A valine on a loop, flanked by a glycine and a phenylalanine, sits in the middle of this site on an RNase H type-1 domain-containing protein from the Patescibacteria group. Every structure and outcome here is computed, not measured at the bench.

Target: MIKKLNIFTDGGARGNPGPSAIGIFIKDENGHRIASFGKKIGNSTNNIAEYKAVIYALSWIIENKKELSEDVRIDFFLDSNLVYSQIVGVFKIKSSELRSLLFKVREKESEIRAPINYSYIPREKNKEADKEVNLALDSEP

Starting minibinder: QSLEAFLPEFRRYMFREARRRGYLRSEEDVRELERWIREVERLQREAAGEPEFVRPSLEDLLRAYERFLRNR

Folding the sequences together gives this model.
Amino acid sequence: MIKKLNIFTDGGARGNPGPSAIGIFIKDENGHRIASFGKKIGNSTNNIAEYKAVIYALSWIIENKKELSEDVRIDFFLDSNLVYSQIVGVFKIKSSELRSLLFKVREKESEIRAPINYSYIPREKNKEADKEVNLALDSEP
Amino acid sequence: QSLEAFLPEFRRYMFREARRRGYLRSEEDVRELERWIREVERLQREAAGEPEFVRPSLEDLLRAYERFLRNR
């Protein structure tokens, strides 16, 4: 059973707003890949895509709970200062739309019952999640 | 209030409240709070002047630290 999830998320838009996608890359405590995927999410902004990537990754955890140890540790890695800072509570949210997305993050977190930690990382450390965003945006309808 | 004036007040507030609430029980706890404070300071400086970045109250930051403690 999996004891650690290291979850890398990214969201992007081509245009702001524009066609958007999320990217998610998950590895265990040994650095072995557990999951890697992207998804088109329609037209949106970069910030909305970043939030939705977190929400999709939280949903993945809920859907895969049987694969996780009872004492699993969950670490998220984000390369967006705004989204990271709003999720961890060190910046306020002005936008009603982003506030709605944070509410969804909190709902998903409450369903998981494991500690969830978030870290802010440089963009160059988030290449796998970025690749999934671009693959999704480049894919056929 | 300017960011330059806010950050020293933030640091003083966090140590005072963390001591009062019993969160600083070891040298490692003190070092952890120092790291957390430095991270918040860095995020605030990077965001200086950006309209979407809204500074929280000191109470909001204490609640954020308490969330961090629960999830570490």

The binder meets the target with helix 2, helix 3 and the loop between them. It has 72 residues, so any higher number belongs to the target; lower numbers are the binder's unless stated. Each variant is made from, and compared with, the best design so far, called the parent.

## Variant 1

Problem: What do Leu43 to His in helix 2 and Phe53 to Tyr in the loop do?

Solution: They rank far worse. Leu43 nestles against the target's Asn81, Tyr84 and Tyr120, its backbone hydrogen-bonding to Asn81. The more polar histidine keeps those neighbours, but Glu46 loses its hydrogen bond to Tyr120. Tyr53 leaves Asn81 and Leu82, retaining only Phe91.

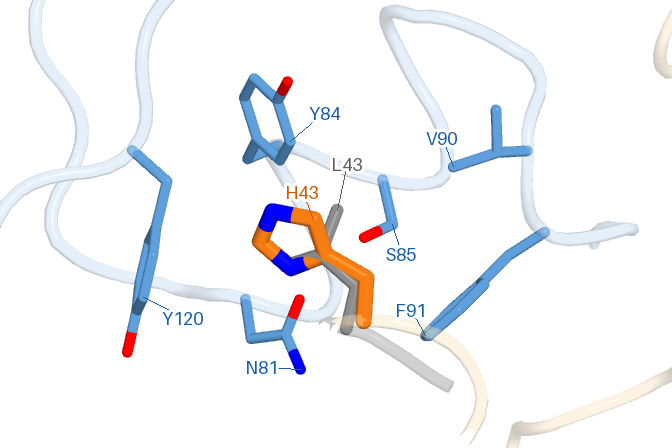
Leu43 (gray) to His (orange), with target residues including Asn81, Tyr84 and Tyr120 in blue. These views use one predicted model apiece and draw its polar contacts as dashes; only those that persist from model to model count as bonds in the text.

## Variant 2

Problem: How do Ala47 to Thr in helix 2 and Glu52 to Asp in the loop fare?

Solution: The predicted loss is large. Threonine still touches Phe91, but the shorter aspartate gives up packing against Leu82. The hydrogen bonds from Leu43 to Asn81 and Glu46 to Tyr120 also disappear.

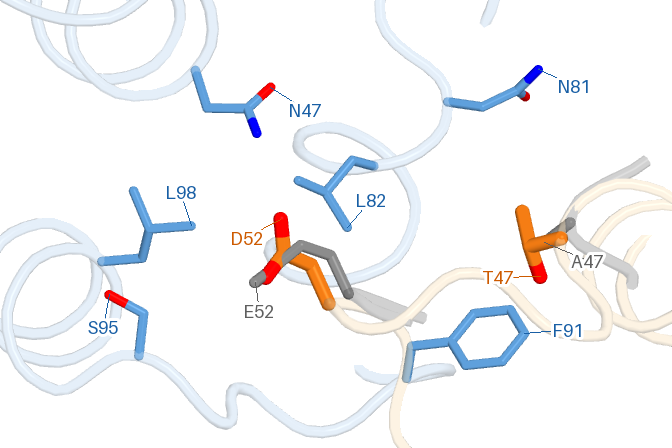
Ala47 to Thr and Glu52 to Asp, near target Leu82 and Phe91.

## Variant 3

Problem: What about Leu43 to Val, with Phe68 to Ser in helix 3?

Solution: This ranks much worse. The shorter, branched valine contacts Val90 and Phe91 instead of leucine's partners. Position 68 has no stable target contact either way, though losing its ring could affect the fold.

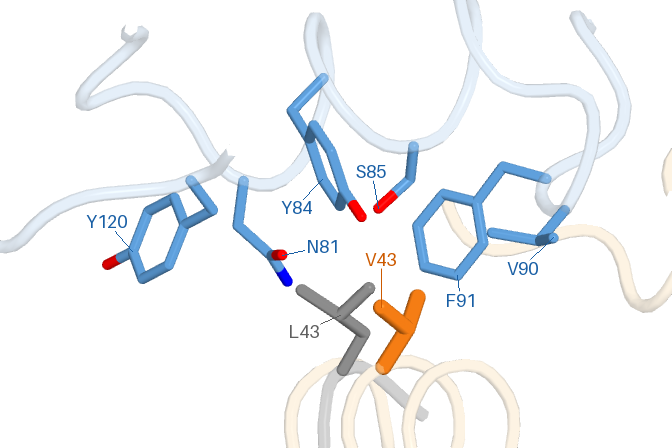
Leu43 to Val, near target Tyr84, Val90 and Phe91.

## Variant 4

Problem: What does Gln44 to Tyr do in helix 2?

Solution: It ranks better and becomes the parent. Tyrosine preserves glutamine's hydrogen bond to the Val90 backbone and its contact with Phe91, while adding packing against Val90. A ring with a polar tip seems to suit this greasy patch with accessible backbone.

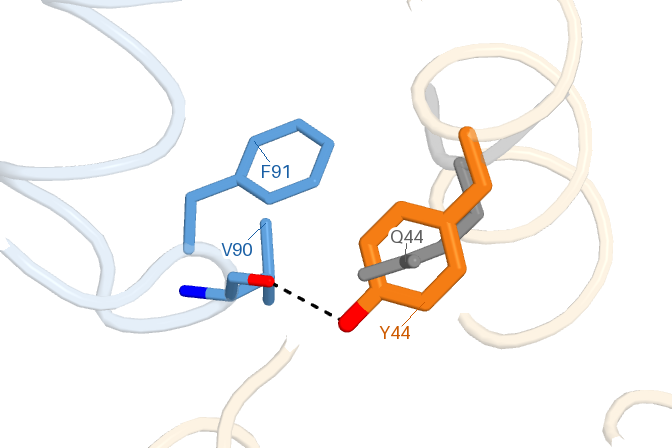
Gln44 to Tyr, beside target Val90 and Phe91.

## Variant 5

Problem: How do Ala64 to Gly in helix 3 and Arg72 to Ile at the C-terminus compare?

Solution: The pair is predicted to be strongly deleterious. Without alanine's methyl group, position 64 no longer rests on Gly89, and position 72 loses its backbone hydrogen bond to Arg73. Either could be responsible.

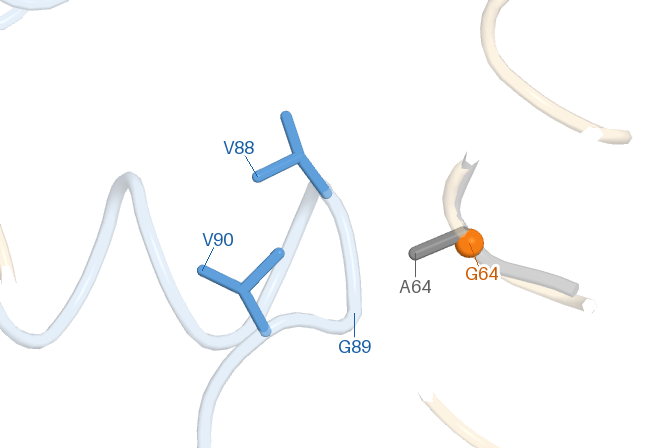
Ala64 to Gly, beside target Val88 and Gly89.

## Variant 6

Problem: What happens with Leu43 to Gln alone?

Solution: It ranks far worse, and the binder can no longer be placed reliably. A polar amide is probably a poor substitute for leucine against two tyrosine rings.

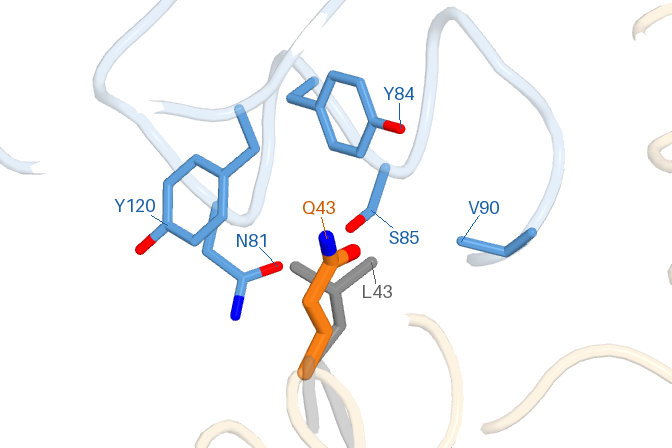
Leu43 to Gln, overlaid on the parent's pose near target Tyr84 and Tyr120.

## Variant 7

Problem: Where do Tyr44 to Met and Ala64 to Tyr lead?

Solution: To a large predicted loss. Methionine keeps Phe91 but loses both the hydrogen bond and the packing with Val90. Tyr64 reaches Val88 and Val90, while Trp36 and Val40 come away from Val90. A new salt bridge between Asp60 and Lys92 apparently cannot compensate.

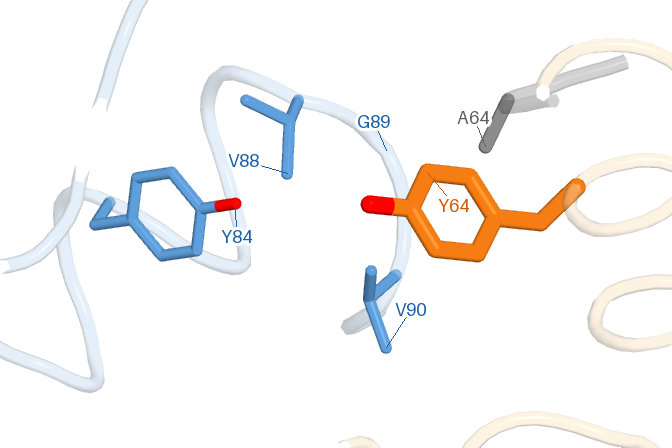
Ala64 to Tyr, near target Val88 and Val90.

## Variant 8

Problem: What follows from Glu46 to Gln in helix 2 and Arg55 to Lys in the loop?

Solution: The variant ranks much worse. Glu46 hydrogen-bonds to Asn81 and Tyr120, whereas neutral glutamine only grazes Asn81, and Leu43 loses both partners too. Position 55 is peripheral before and after, making position 46 the likelier cause, though it is not isolated here.

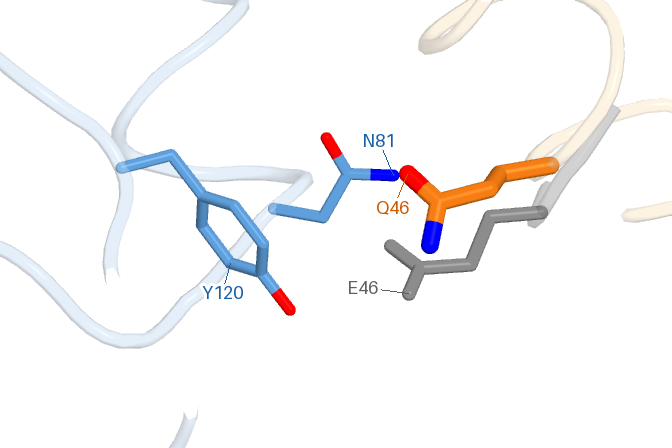
Glu46 to Gln, beside target Asn81 and Tyr120.

## Variant 9

Problem: How does Val40 to Glu in helix 2 fare?

Solution: It is predicted to be highly deleterious. The parent's Val40 lies against the target's Val90, and the variant has no dependable pose. This hydrophobic contact probably cannot accommodate a charge.

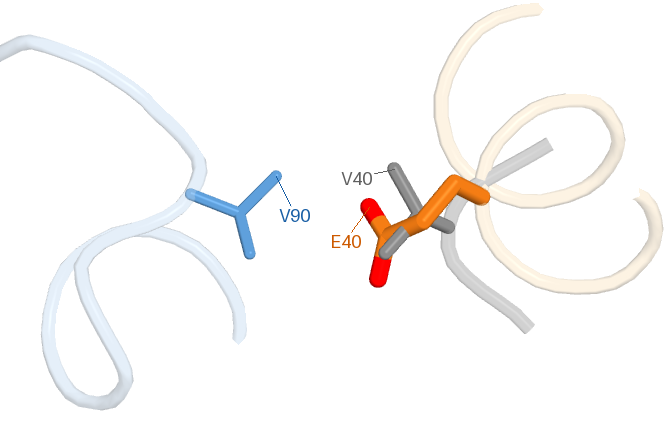
Val40 to Glu, beside target Val90.

## Variant 10

Problem: What do Leu43 to Phe and Phe53 to Tyr do together?

Solution: They bring a large predicted loss. Tyr53 gains a hydrogen bond to the Leu82 backbone, but Phe43 lacks leucine's Tyr120 contact and backbone bond to Asn81. Glu46 also loses its hydrogen bonds to both.

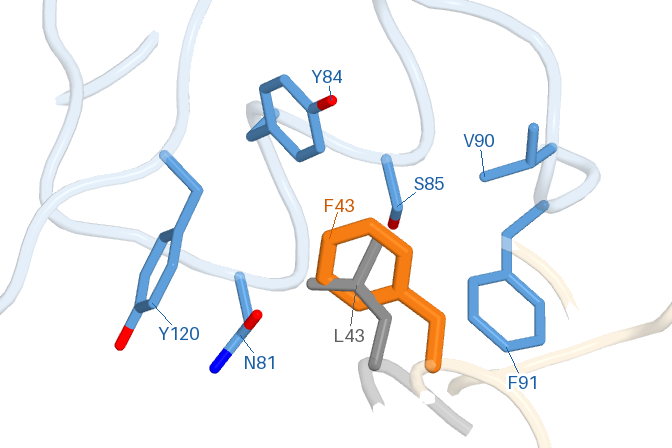
Leu43 to Phe, near target Asn81, Tyr84 and Tyr120.

## Variant 11

Problem: What does Ala64 to Tyr do by itself?

Solution: It ranks far worse. The ring contacts Gly89 and Val90, but Trp36 and Val40 lose Val90, as in variant 7. A bulky residue here seems to crowd helix 2 off the target loop.

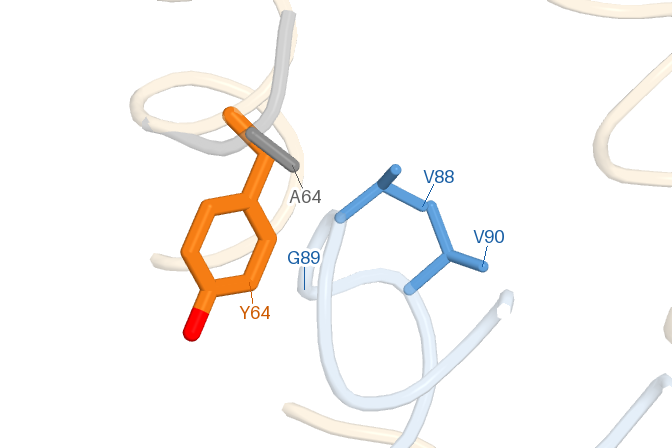
Ala64 to Tyr, beside target Gly89 and Val90.

## Variant 12

Problem: How about Phe53 to Arg, with Asn71 to Val at the end of helix 3?

Solution: The result is a heavy predicted loss. Arginine keeps phenylalanine's partners and hydrogen-bonds to Asn81, but Leu43 loses its hold there. Val71 forfeits asparagine's side-chain bond to the Ile116 backbone, along with its own backbone bond to Arg73.

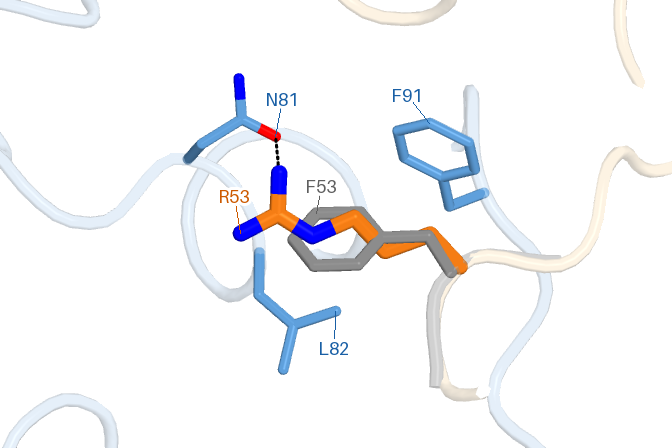
Phe53 to Arg, near target Asn81, Leu82 and Phe91.

## Variant 13

Problem: What comes of Tyr44 to Phe, with Arg63 to Glu in helix 3?

Solution: This ranks worse. Lacking the hydroxyl, phenylalanine cannot hydrogen-bond to Val90 and retains only Phe91. Position 63 makes no lasting target contact, so the hydroxyl is a plausible, unproven explanation.

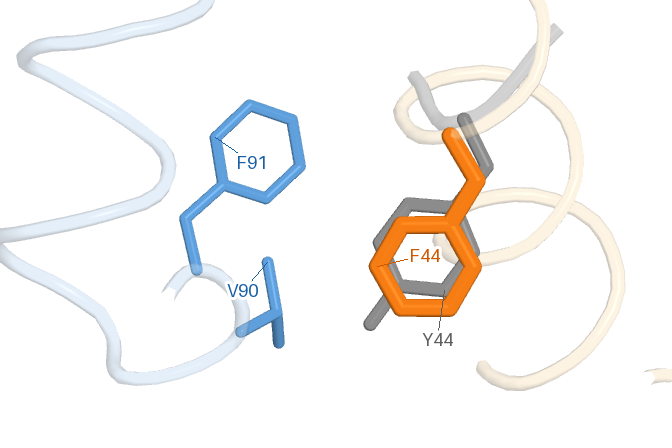
Tyr44 to Phe, beside target Val90 and Phe91.

## Variant 14

Problem: How do Glu39 to Tyr in helix 2 and Leu61 to Trp in helix 3 fare?

Solution: They rank far worse, with no trustworthy placement on the target. In the parent, Glu39 only brushes Tyr120, while Leu61 presses against Val90. Tryptophan may be too large there, but the contacts cannot settle it.

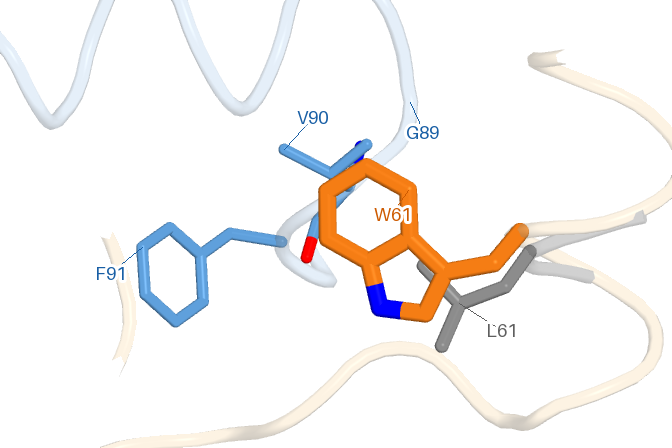
Leu61 to Trp, overlaid on the parent's pose near target Val90.

## Variant 15

Problem: What is the effect of Glu46 to Met?

Solution: It is predicted to be deleterious. Methionine still lies against Tyr120, but the carboxylate's hydrogen bonds vanish, and Leu43 loses Asn81 and Tyr120. The similar pattern with glutamine suggests that glutamate anchors this stretch of helix.

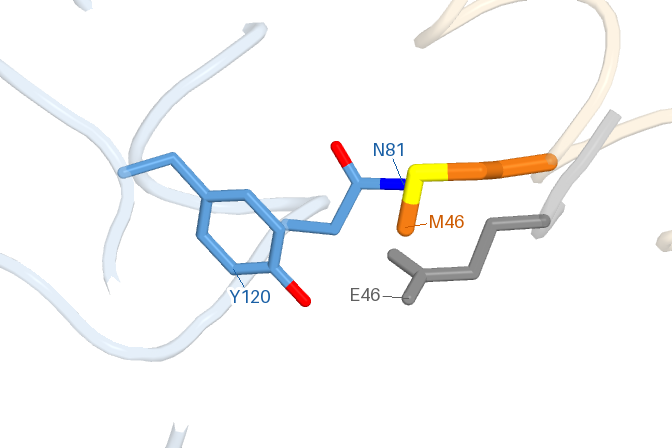
Glu46 to Met, beside target Asn81 and Tyr120.

## Variant 16

Problem: What do the loop mutations Val54 to Glu and Pro56 to Ala do?

Solution: They give a predicted gain, and both join Tyr44 in the parent. Glu54 keeps valine's backbone pairing with Lys92 and its packing against Lys92 and Lys94, whose charges may suit an acid. Ala56 has the backbone NH that proline lacks and forms a new backbone hydrogen bond with Val90, though it loses Phe91. Phe53 also leaves Asn81 and Leu82. Neither mutation can be credited alone.

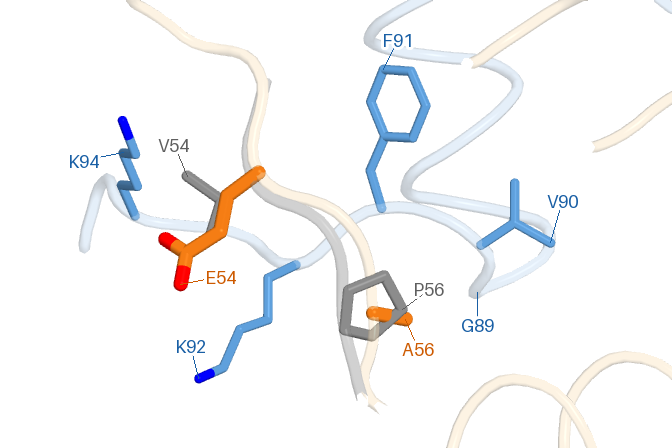
Val54 to Glu and Pro56 to Ala, near target Val90, Lys92 and Lys94.

## Variant 17

Problem: How does Leu43 to Phe fare alone in this parent?

Solution: It ranks much worse. Phenylalanine again loses Tyr120 and the backbone bond to Asn81. Glu46 releases Asn81, and Trp36 and Val40 leave Val90, suggesting that the larger ring unseats helix 2.

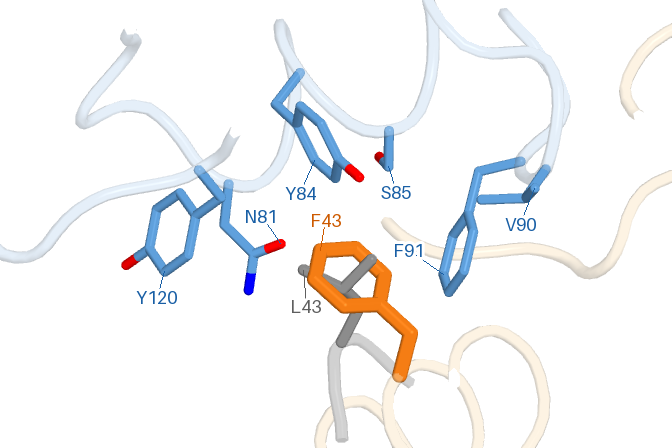
Leu43 to Phe, near target Asn81, Tyr84 and Val90.

## Variant 18

Problem: What does Arg67 to Gly do in helix 3?

Solution: It is predicted to be neutral, and the parent keeps arginine. The hydrogen bond to the Val88 backbone goes, as does Asn71's to Ile116. Removing a positive charge near the target's Arg106 may offset those losses.

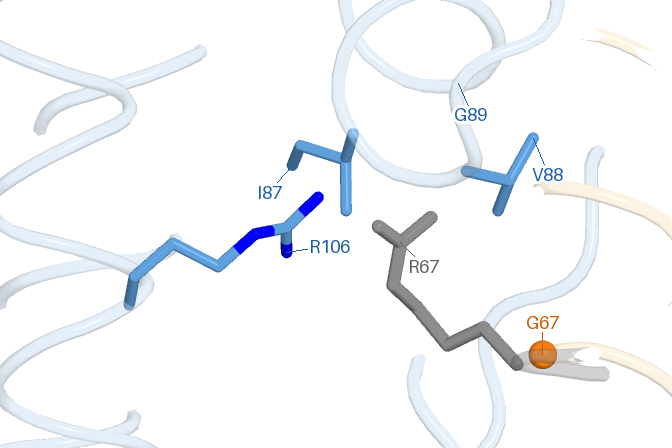
Arg67 to Gly, near target Val88 and Arg106.

## Variant 19

Problem: What happens with Leu43 to Glu and Asn71 to Arg?

Solution: The predicted loss is large, and the binder adopts a different pose. Glu43 leaves the tyrosines and hydrogen-bonds to Ser80 and the backbones of Asn81 and Leu82. Arg71 trades Arg73 and Ile116 for Asn117 and the Tyr118 backbone. These new bonds apparently cannot replace the original fit.

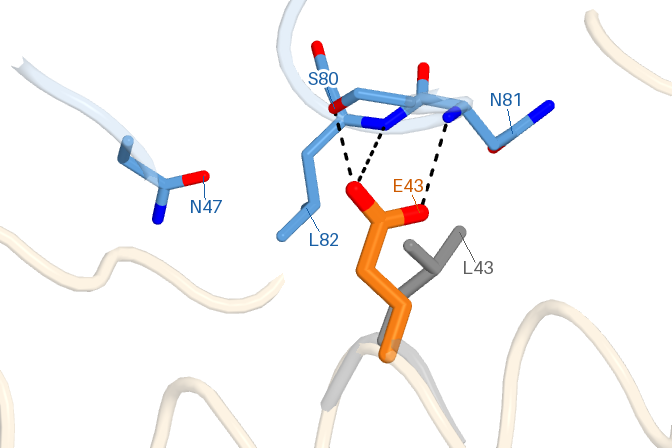
Leu43 to Glu near target Ser80, Asn81 and Leu82, with the parent overlaid on the new pose.

## What this target wants

The best design carries Gln44 to Tyr, Val54 to Glu and Pro56 to Ala. It ranks far better than the start, with a confidently predicted interface.

Final minibinder: QSLEAFLPEFRRYMFREARRRGYLRSEEDVRELERWIREVERLYREAAGEPEFERASLEDLLRAYERFLRNR

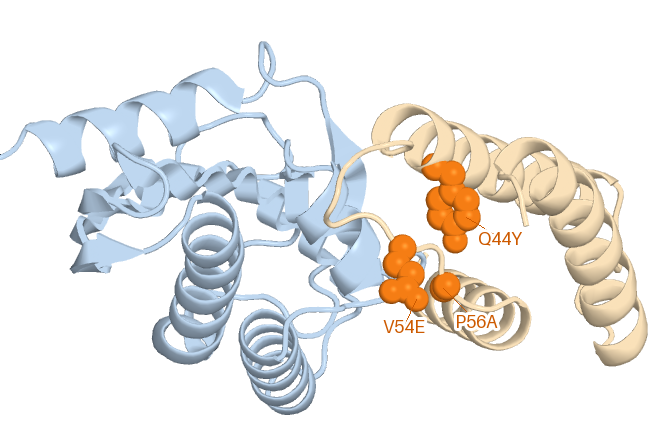
The final complex, with the target pale blue, the binder pale orange and mutated side chains as orange spheres.

The predictions favor surrounding the target's Val90 with hydrophobic side chains at binder positions 36, 40 and 61, plus a tyrosine at 44 that both packs and hydrogen-bonds. Alanine at 64 appears to leave them room. In the binder loop, Glu54 and Ala56 are favored as a pair, matching backbone to backbone with Lys92 and Val90.

At the target's Asn81, Tyr84 and Tyr120, they favor leucine at 43 and a hydrogen-bonding glutamate at 46. Every variant replacing Leu43 ranks far worse, although only glutamine and phenylalanine are tested alone. Arg67, by contrast, looks dispensable. The changes to avoid are an acid at 40, added polarity or bulk at 43, loss of the carboxylate at 46 and a large ring at 64.